# A helical minibinder against a HEAT repeat protein

The target is a HEAT repeat domain-containing protein from the TACK group, or possibly one domain of it: MSHVETKIIDEVAKILYENYVKEKSYSIIDRLSRVTNKELAVSALYEALRGIRNEEERAKFKEFIDIITEKLEKNDIYQIKLLALKALSGGG

The starting design is an 82-residue minibinder: NEEEEEKEKVEELLKELNEIIDEIIEIFKKDKKISKKFKKNMVKEIEEILKQVKKAPNSKEIEALKNKLEEKLEELKKAAKQ

This is the structural model for those sequences.
Amino acid sequence: MSHVETKIIDEVAKILYENYVKEKSYSIIDRLSRVTNKELAVSALYEALRGIRNEEERAKFKEFIDIITEKLEKNDIYQIKLLALKALSGGG
Amino acid sequence: NEEEEEKEKVEELLKELNEIIDEIIEIFKKDKKISKKFKKNMVKEIEEILKQVKKAPNSKEIEALKNKLEEKLEELKKAAKQ
């Protein structure tokens, strides 16, 4: 995973922490942790985006969705689980 | 053939690796005693392991990395029992 990808994952994890985990709302994290393919991952990420109201956070989250849509391969699905772990640990 | 057998080994190892991550996620979610600092440090170690999985040249290397991840799960289980 490249340096650029690591930075955006950390930022997205913090957004998930602040909007979901901090409020003890785990349904989105649970859904993300259980995706088995790219289509499910993208769907779960768009659902998570719906609960993010800050425009700067939405823009960063959408940038991540675009990267996942373009670049996530079958054998890389564990990286969505890494995002869930990072969010559960407080982001970043 | 050998190429297909190697691909099947890789897929099975990745499935096992995902199952280990699932267990770690459940402990992170349910445990209230483990410090946030401990969890963050473990996630950094897990991230490094997963970067190496992406770069791994063969199933033997992926299996070694899966074993390292199992060690992290055992560390987490011990921490959760404090």

The site is largely helical. Target Tyr78, Leu82, Leu85 and Leu88 offer hydrophobic surface, accompanied by the charged Asp30, Lys74, Asp76, Lys81 and Lys86. The binder meets them with its first two helices. All structures and binding outcomes here are computed, not measured. Each round edits the working design, the best binder so far.

## Helix 1 and its surroundings

In round 1, the F28I variant's predicted affinity for the target is maintained. Binder Phe28 rests against target Leu85 and Leu88, whereas isoleucine only grazes them, suggesting that the aromatic ring is dispensable. The edit is not kept.

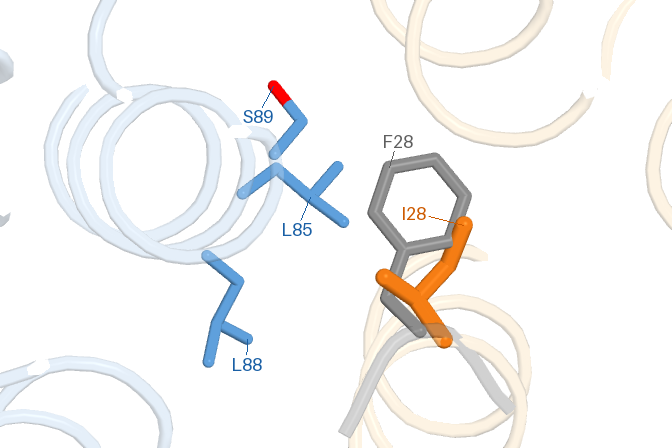
F28I beside target Leu85, Leu88 and Ser89, with the old side chain gray, the new one orange and target residues blue. Each close-up shows one of several predicted models, with close polar atoms joined by dashes; the text goes by what most predictions agree on, which may be fewer bonds.

In round 2, predicted binding by the L17M+N18V+I21R+K40N variant falls far behind that of the working design. Binder Leu17, Asn18 and Ile21 originally cover target Tyr78 and Lys81, while Lys40, on binder helix 2, meets target Ser89 and Gly90. The variant cannot be placed reliably. Repulsion between the new arginine and target Lys81 is plausible, but no single edit can be blamed.

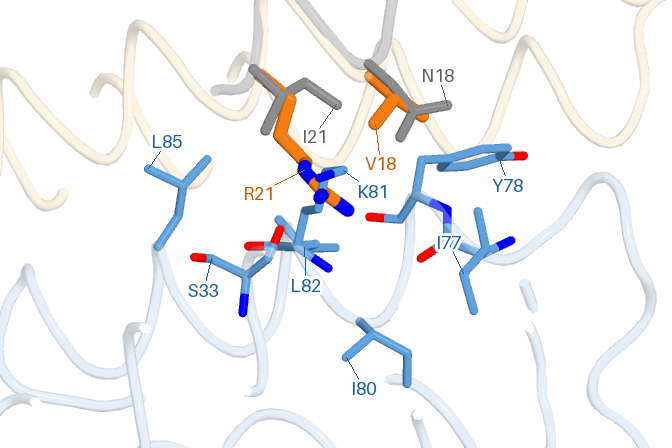
I21R and N18V, laid onto the earlier design's pose, near target Tyr78, Lys81 and Leu85.

Following D22G in round 3, the binder is predicted to bind more strongly. Glycine gives up a salt bridge to target Lys81, while binder Asn18 gains a hydrogen bond to that lysine and binder Leu14 reaches target Tyr78. The salt bridge may not have repaid the cost of stripping water from its charges, although the contacts leave the cause open. This variant becomes the working design.

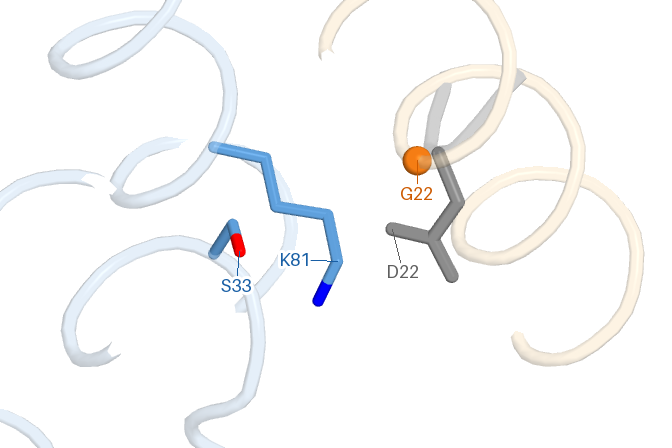
D22G near target Ser33 and Lys81.

In round 4's I21L+F28I+K29I+M42F variant, the binder's modelled hold on the target is stronger. Binder position 21 exchanges target Leu85 for Tyr78, position 28 keeps target Leu88, and position 42 still has no lasting contact. Binder Ile29 loses lysine's salt bridge but lies against target Tyr26, Asp30 and Leu88. Better nonpolar fit may explain the gain, though the credit belongs to the group. All four edits are carried forward.

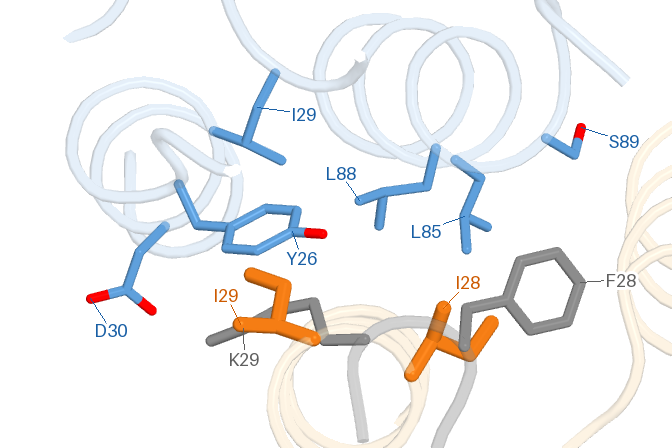
K29I and F28I among target Tyr26, Asp30, Leu85 and Leu88.

In round 5, the V10K variant's computed affinity stays about level. Binder Val10 only brushes target Asn75, and lysine finds no steady partner, as suits a peripheral position. The working design keeps valine.

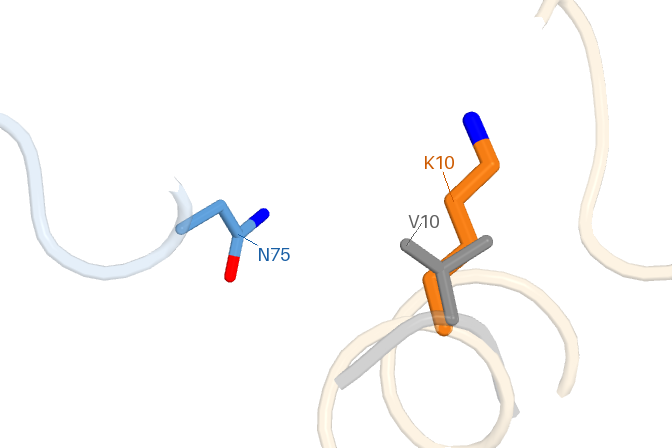
V10K near target Asn75.

In round 6, predicted binding by the E11Q+L17E+I28A+V43Y variant trails the working design by a wide margin. Binder Gln11 loses the salt bridge to target Lys74, binder Glu17 leaves target Tyr78, and binder Ala28 scarcely reaches target Leu88. On binder helix 2, Tyr43 retains target Leu85 and Ser89 but not Lys86. Binder Asn18 and Leu21 also part from target Tyr78, so uncovering that ring may contribute.

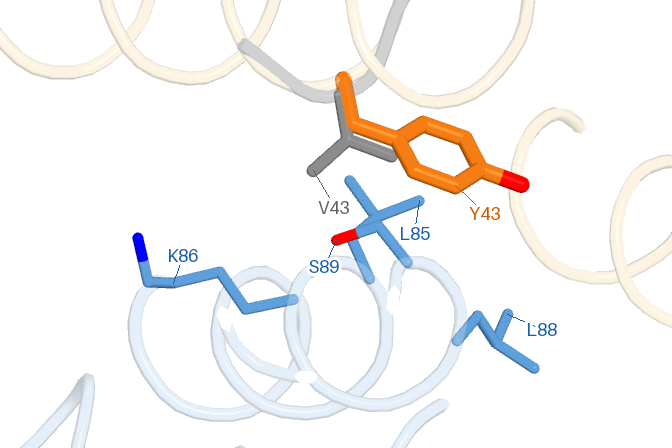
V43Y beside target Leu85, Lys86, Leu88 and Ser89.

## Around target Leu85 and Ser89

Following I24M in round 7, the binder is expected to bind about as strongly as before. Either side chain merely skims target Leu85. Binder Ile25 gains contact with target Ala84 and Leu88 without evident benefit, and the edit is set aside.

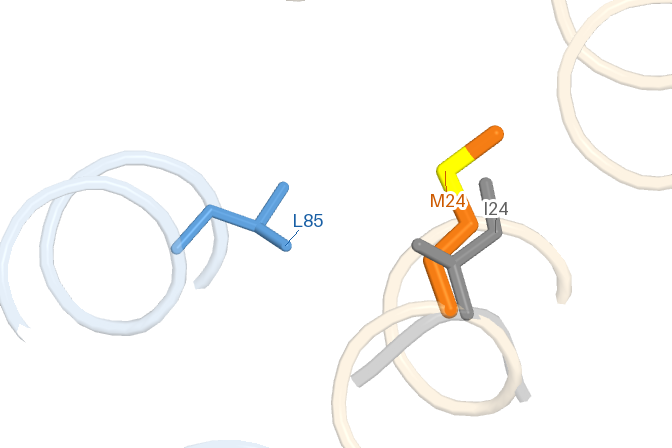
I24M near target Leu85.

In round 8's G22P+I29V+I46V+E47N variant, the predicted hold is much weaker. Binder Val29 no longer reaches target Asp30, and binder Asn47 lacks glutamate's salt bridge to target Lys86. Binder position 46 stays at the fringe of target Leu85. Proline may also strain helix 1, since it cannot donate a backbone hydrogen bond, but these effects cannot be separated.

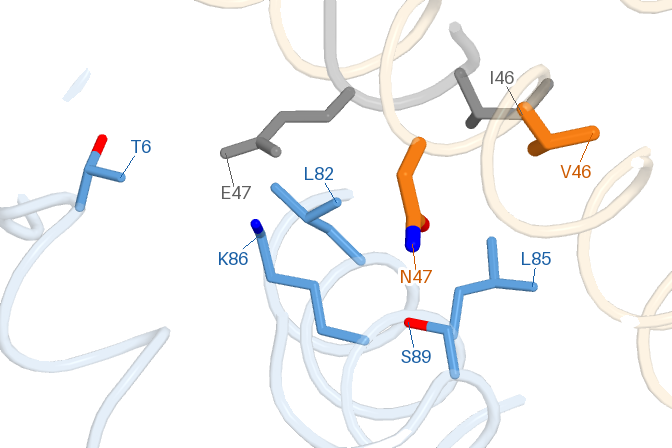
E47N and I46V near target Leu82, Leu85 and Lys86.

In round 9, the K36Q variant's modelled affinity is essentially preserved. Lys36, on binder helix 2, has no stable partner, while glutamine hydrogen-bonds to the backbone of target Ser89. Such a bond may simply replace one to water. The edit is not adopted.

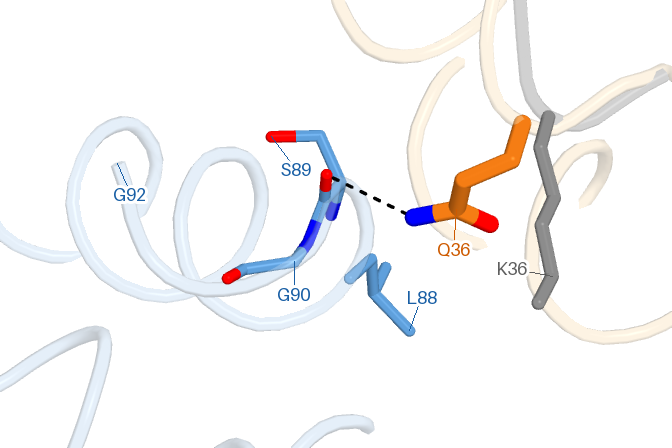
K36Q near target Leu88, Ser89 and Gly90.

In round 10, computed binding by the L21F+I25V+I29M+V43L variant falls far short of the working design's. Binder Phe21 loses target Tyr78, the shorter binder Val25 loses target Lys81 and Leu85, and binder Leu43 keeps only target Leu85. Binder Met29 preserves isoleucine's partners. Contacts from binder Glu11, Leu14 and Leu17 also vanish, suggesting that changes in shape can unseat helix 1 even when the side chains stay hydrophobic.

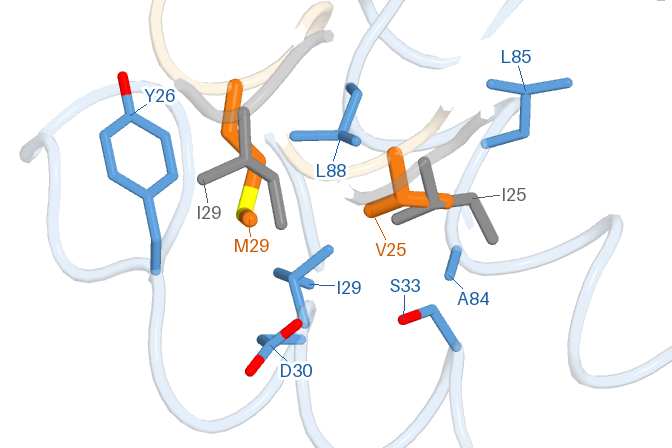
I25V and I29M among target Tyr26, Ser33, Leu85 and Leu88.

## Around target Tyr78

Following N18A in round 11, the binder is predicted to bind much as before. Binder Asn18 hydrogen-bonds to target Lys81 and the backbone of target Tyr78. Alanine forgoes these bonds but still touches the tyrosine, now joined by binder Leu14, so the bonds appear dispensable. Asparagine stays in the working design.

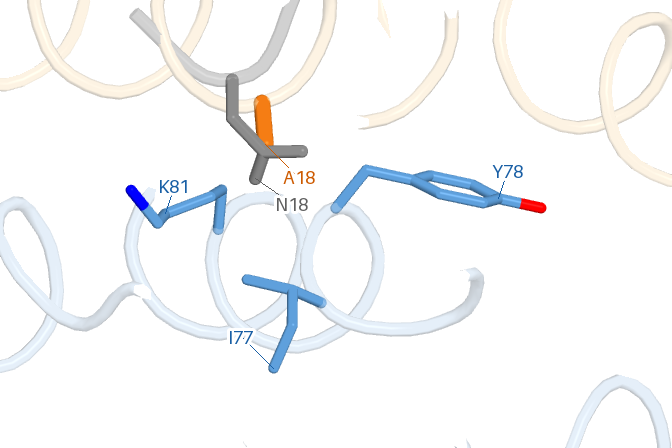
N18A beside target Ile77, Tyr78 and Lys81.

In round 12's K54Q variant, the computed hold is about unchanged. Lys54, on binder helix 2, touches target Met1 and pairs with target Asp76. Glutamine instead hydrogen-bonds to the backbone of target Ser2 and, through its own backbone, to target Tyr78. The exchange seems even and is not retained.

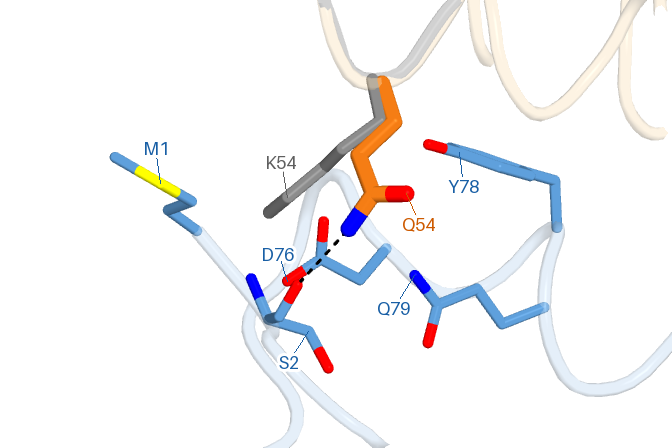
K54Q near target Met1, Ser2, Asp76 and Tyr78.

In round 13, the L50F variant's predicted affinity decreases sharply. Leu50, on binder helix 2, sits against target Tyr78 and Leu82. Phenylalanine does too, but binder Leu17 and Leu21 lose the tyrosine, and binder Asn18 loses its bond to that residue's backbone. The larger, rigid ring probably crowds the place where both binder helices meet target Tyr78.

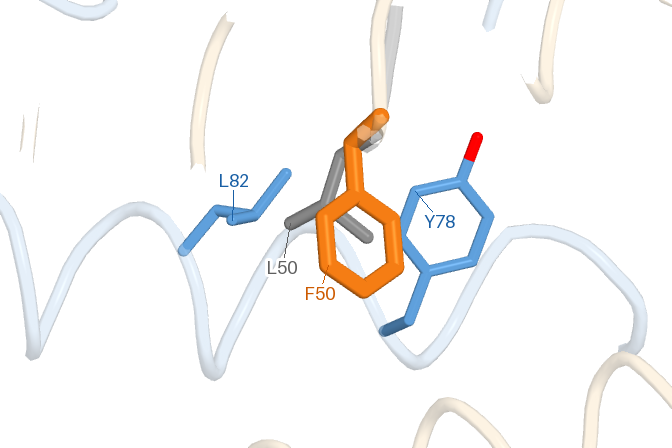
L50F against target Tyr78 and Leu82.

## Across both binding helices

In round 14, modelled binding by the E11Y+G22K+I29F+E47S variant lags far behind the working design's. Replacing the binder's glutamates removes salt bridges to target Lys74 and Lys86, while binder Lys22 brings positive charge near target Arg34. Binder Phe29 keeps target Tyr26 but loses target Asp30 and Leu88. Poorer charge matching and poorer packing could both contribute.

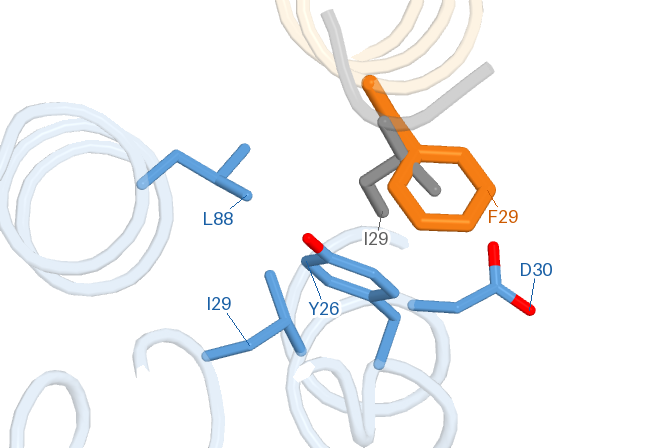
I29F near target Tyr26, Ile29, Asp30 and Leu88.

Following K15S+G22N+I24M+I28M in round 15, expected binding is about as strong as before. Binder Asn22 takes over from Asn18 in hydrogen-bonding to target Lys81, and binder Met28 holds target Leu88 while adding target Ser89. Binder positions 15 and 24 still make little or no contact. The main packing appears to survive, and the working design stands.

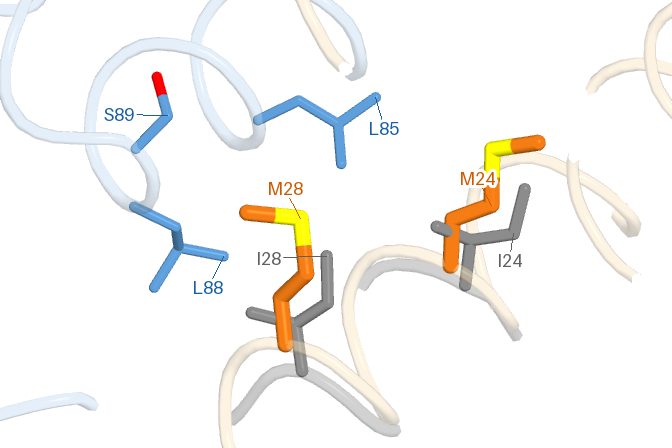
I28M and I24M near target Leu85, Leu88 and Ser89.

In round 16's N18F+V43L+E47M+L50W variant, the predicted hold is far weaker. No dependable pose emerges, so the new contacts are unknown. The original side chains line the target from Tyr78 to Lys86, and the edits add bulk there while removing the charge of binder Glu47. Crowding by tryptophan would agree with L50F, but is not isolated here.

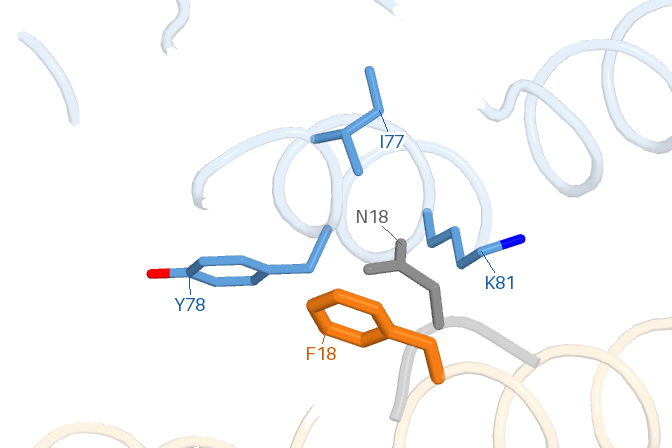
N18F with target Ile77, Tyr78 and Lys81.

In round 17, the N18A+I46V+K54E+K81A variant's computed affinity is maintained. Binder Ala18 still meets target Tyr78, binder Val46 settles against target Leu85, and binder Glu54 loses the salt bridge to target Asp76. The binder's own position 81, on helix 3, has no steady target contact either way. The result supports the tolerance seen at binder positions 18 and 54, but no edit is kept.

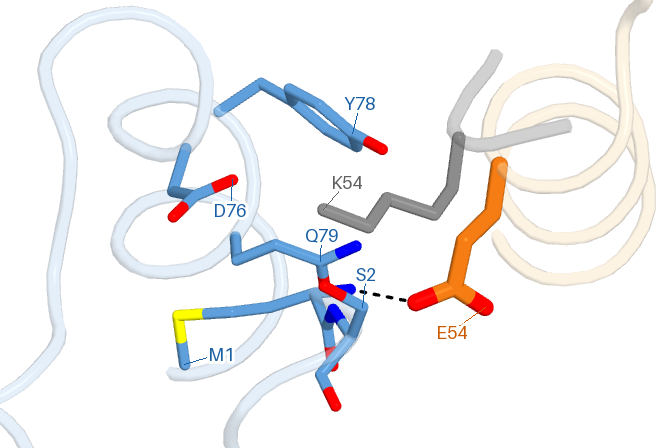
K54E near target Met1, Ser2, Asp76 and Tyr78.

In round 18, predicted binding by the E11D+I28L+E47Q+L50A variant trails that of the working design. Binder Asp11 preserves the salt bridge to target Lys74, and binder Leu28 stays on target Leu88. Binder Gln47, however, touches target Lys86 without a charge pair, and binder Ala50 cannot reach target Tyr78. These losses on helix 2 are the likelier causes, though their shares are unknown.

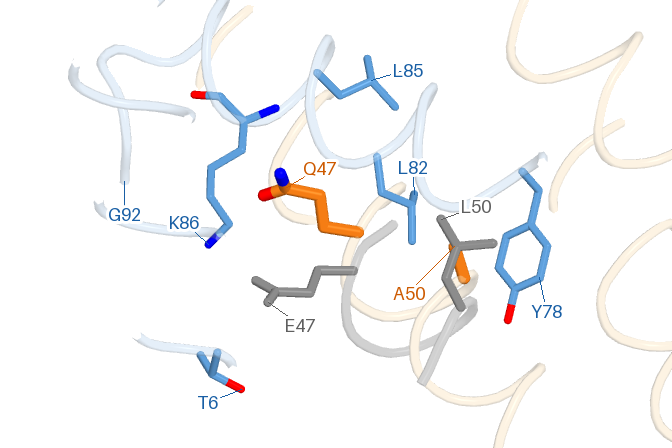
E47Q and L50A near target Tyr78, Leu82 and Lys86.

## What the site asks of a binder

The best design by prediction comes from round 4, carries I21L+D22G+F28I+K29I+M42F and has a confidently modelled interface: NEEEEEKEKVEELLKELNEILGEIIEIIIKDKKISKKFKKNFVKEIEEILKQVKKAPNSKEIEALKNKLEEKLEELKKAAKQ

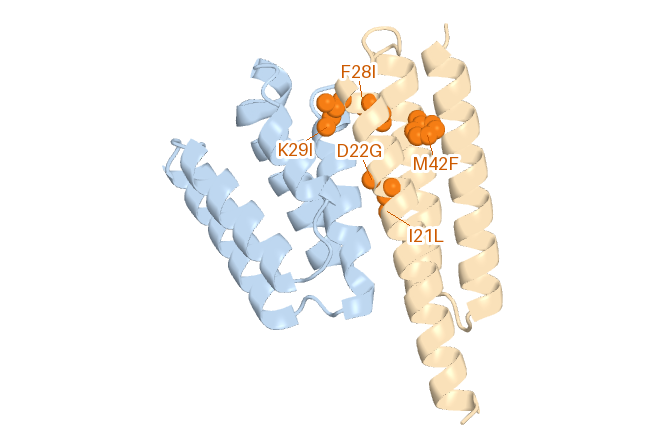
The final complex, with the target pale blue, the binder pale orange and side chains that differ from the start as orange spheres.

The predictions favor a face of medium-sized aliphatic side chains. Binder Leu17, Leu21, Leu50 and Val53 gather around target Tyr78, binder Ile25 and Val43 cover target Leu85, and binder Ile28 and Ile29 meet target Leu88. Glycine is preferred to aspartate at binder position 22. Acids at binder positions 11 and 47, facing target Lys74 and Lys86, seem worth keeping, although they are changed only alongside other edits. Binder positions 10, 18, 24, 28, 36 and 54 accept some substitution with little predicted effect.

The clearest thing to avoid is aromatic bulk at binder position 50. Combined edits also caution, less directly, against alanine there, charge at binder positions 17 and 21, and proline or lysine at 22. Overall, the predictions favor preserving the close fit around target Tyr78 over adding hydrogen bonds at the rim.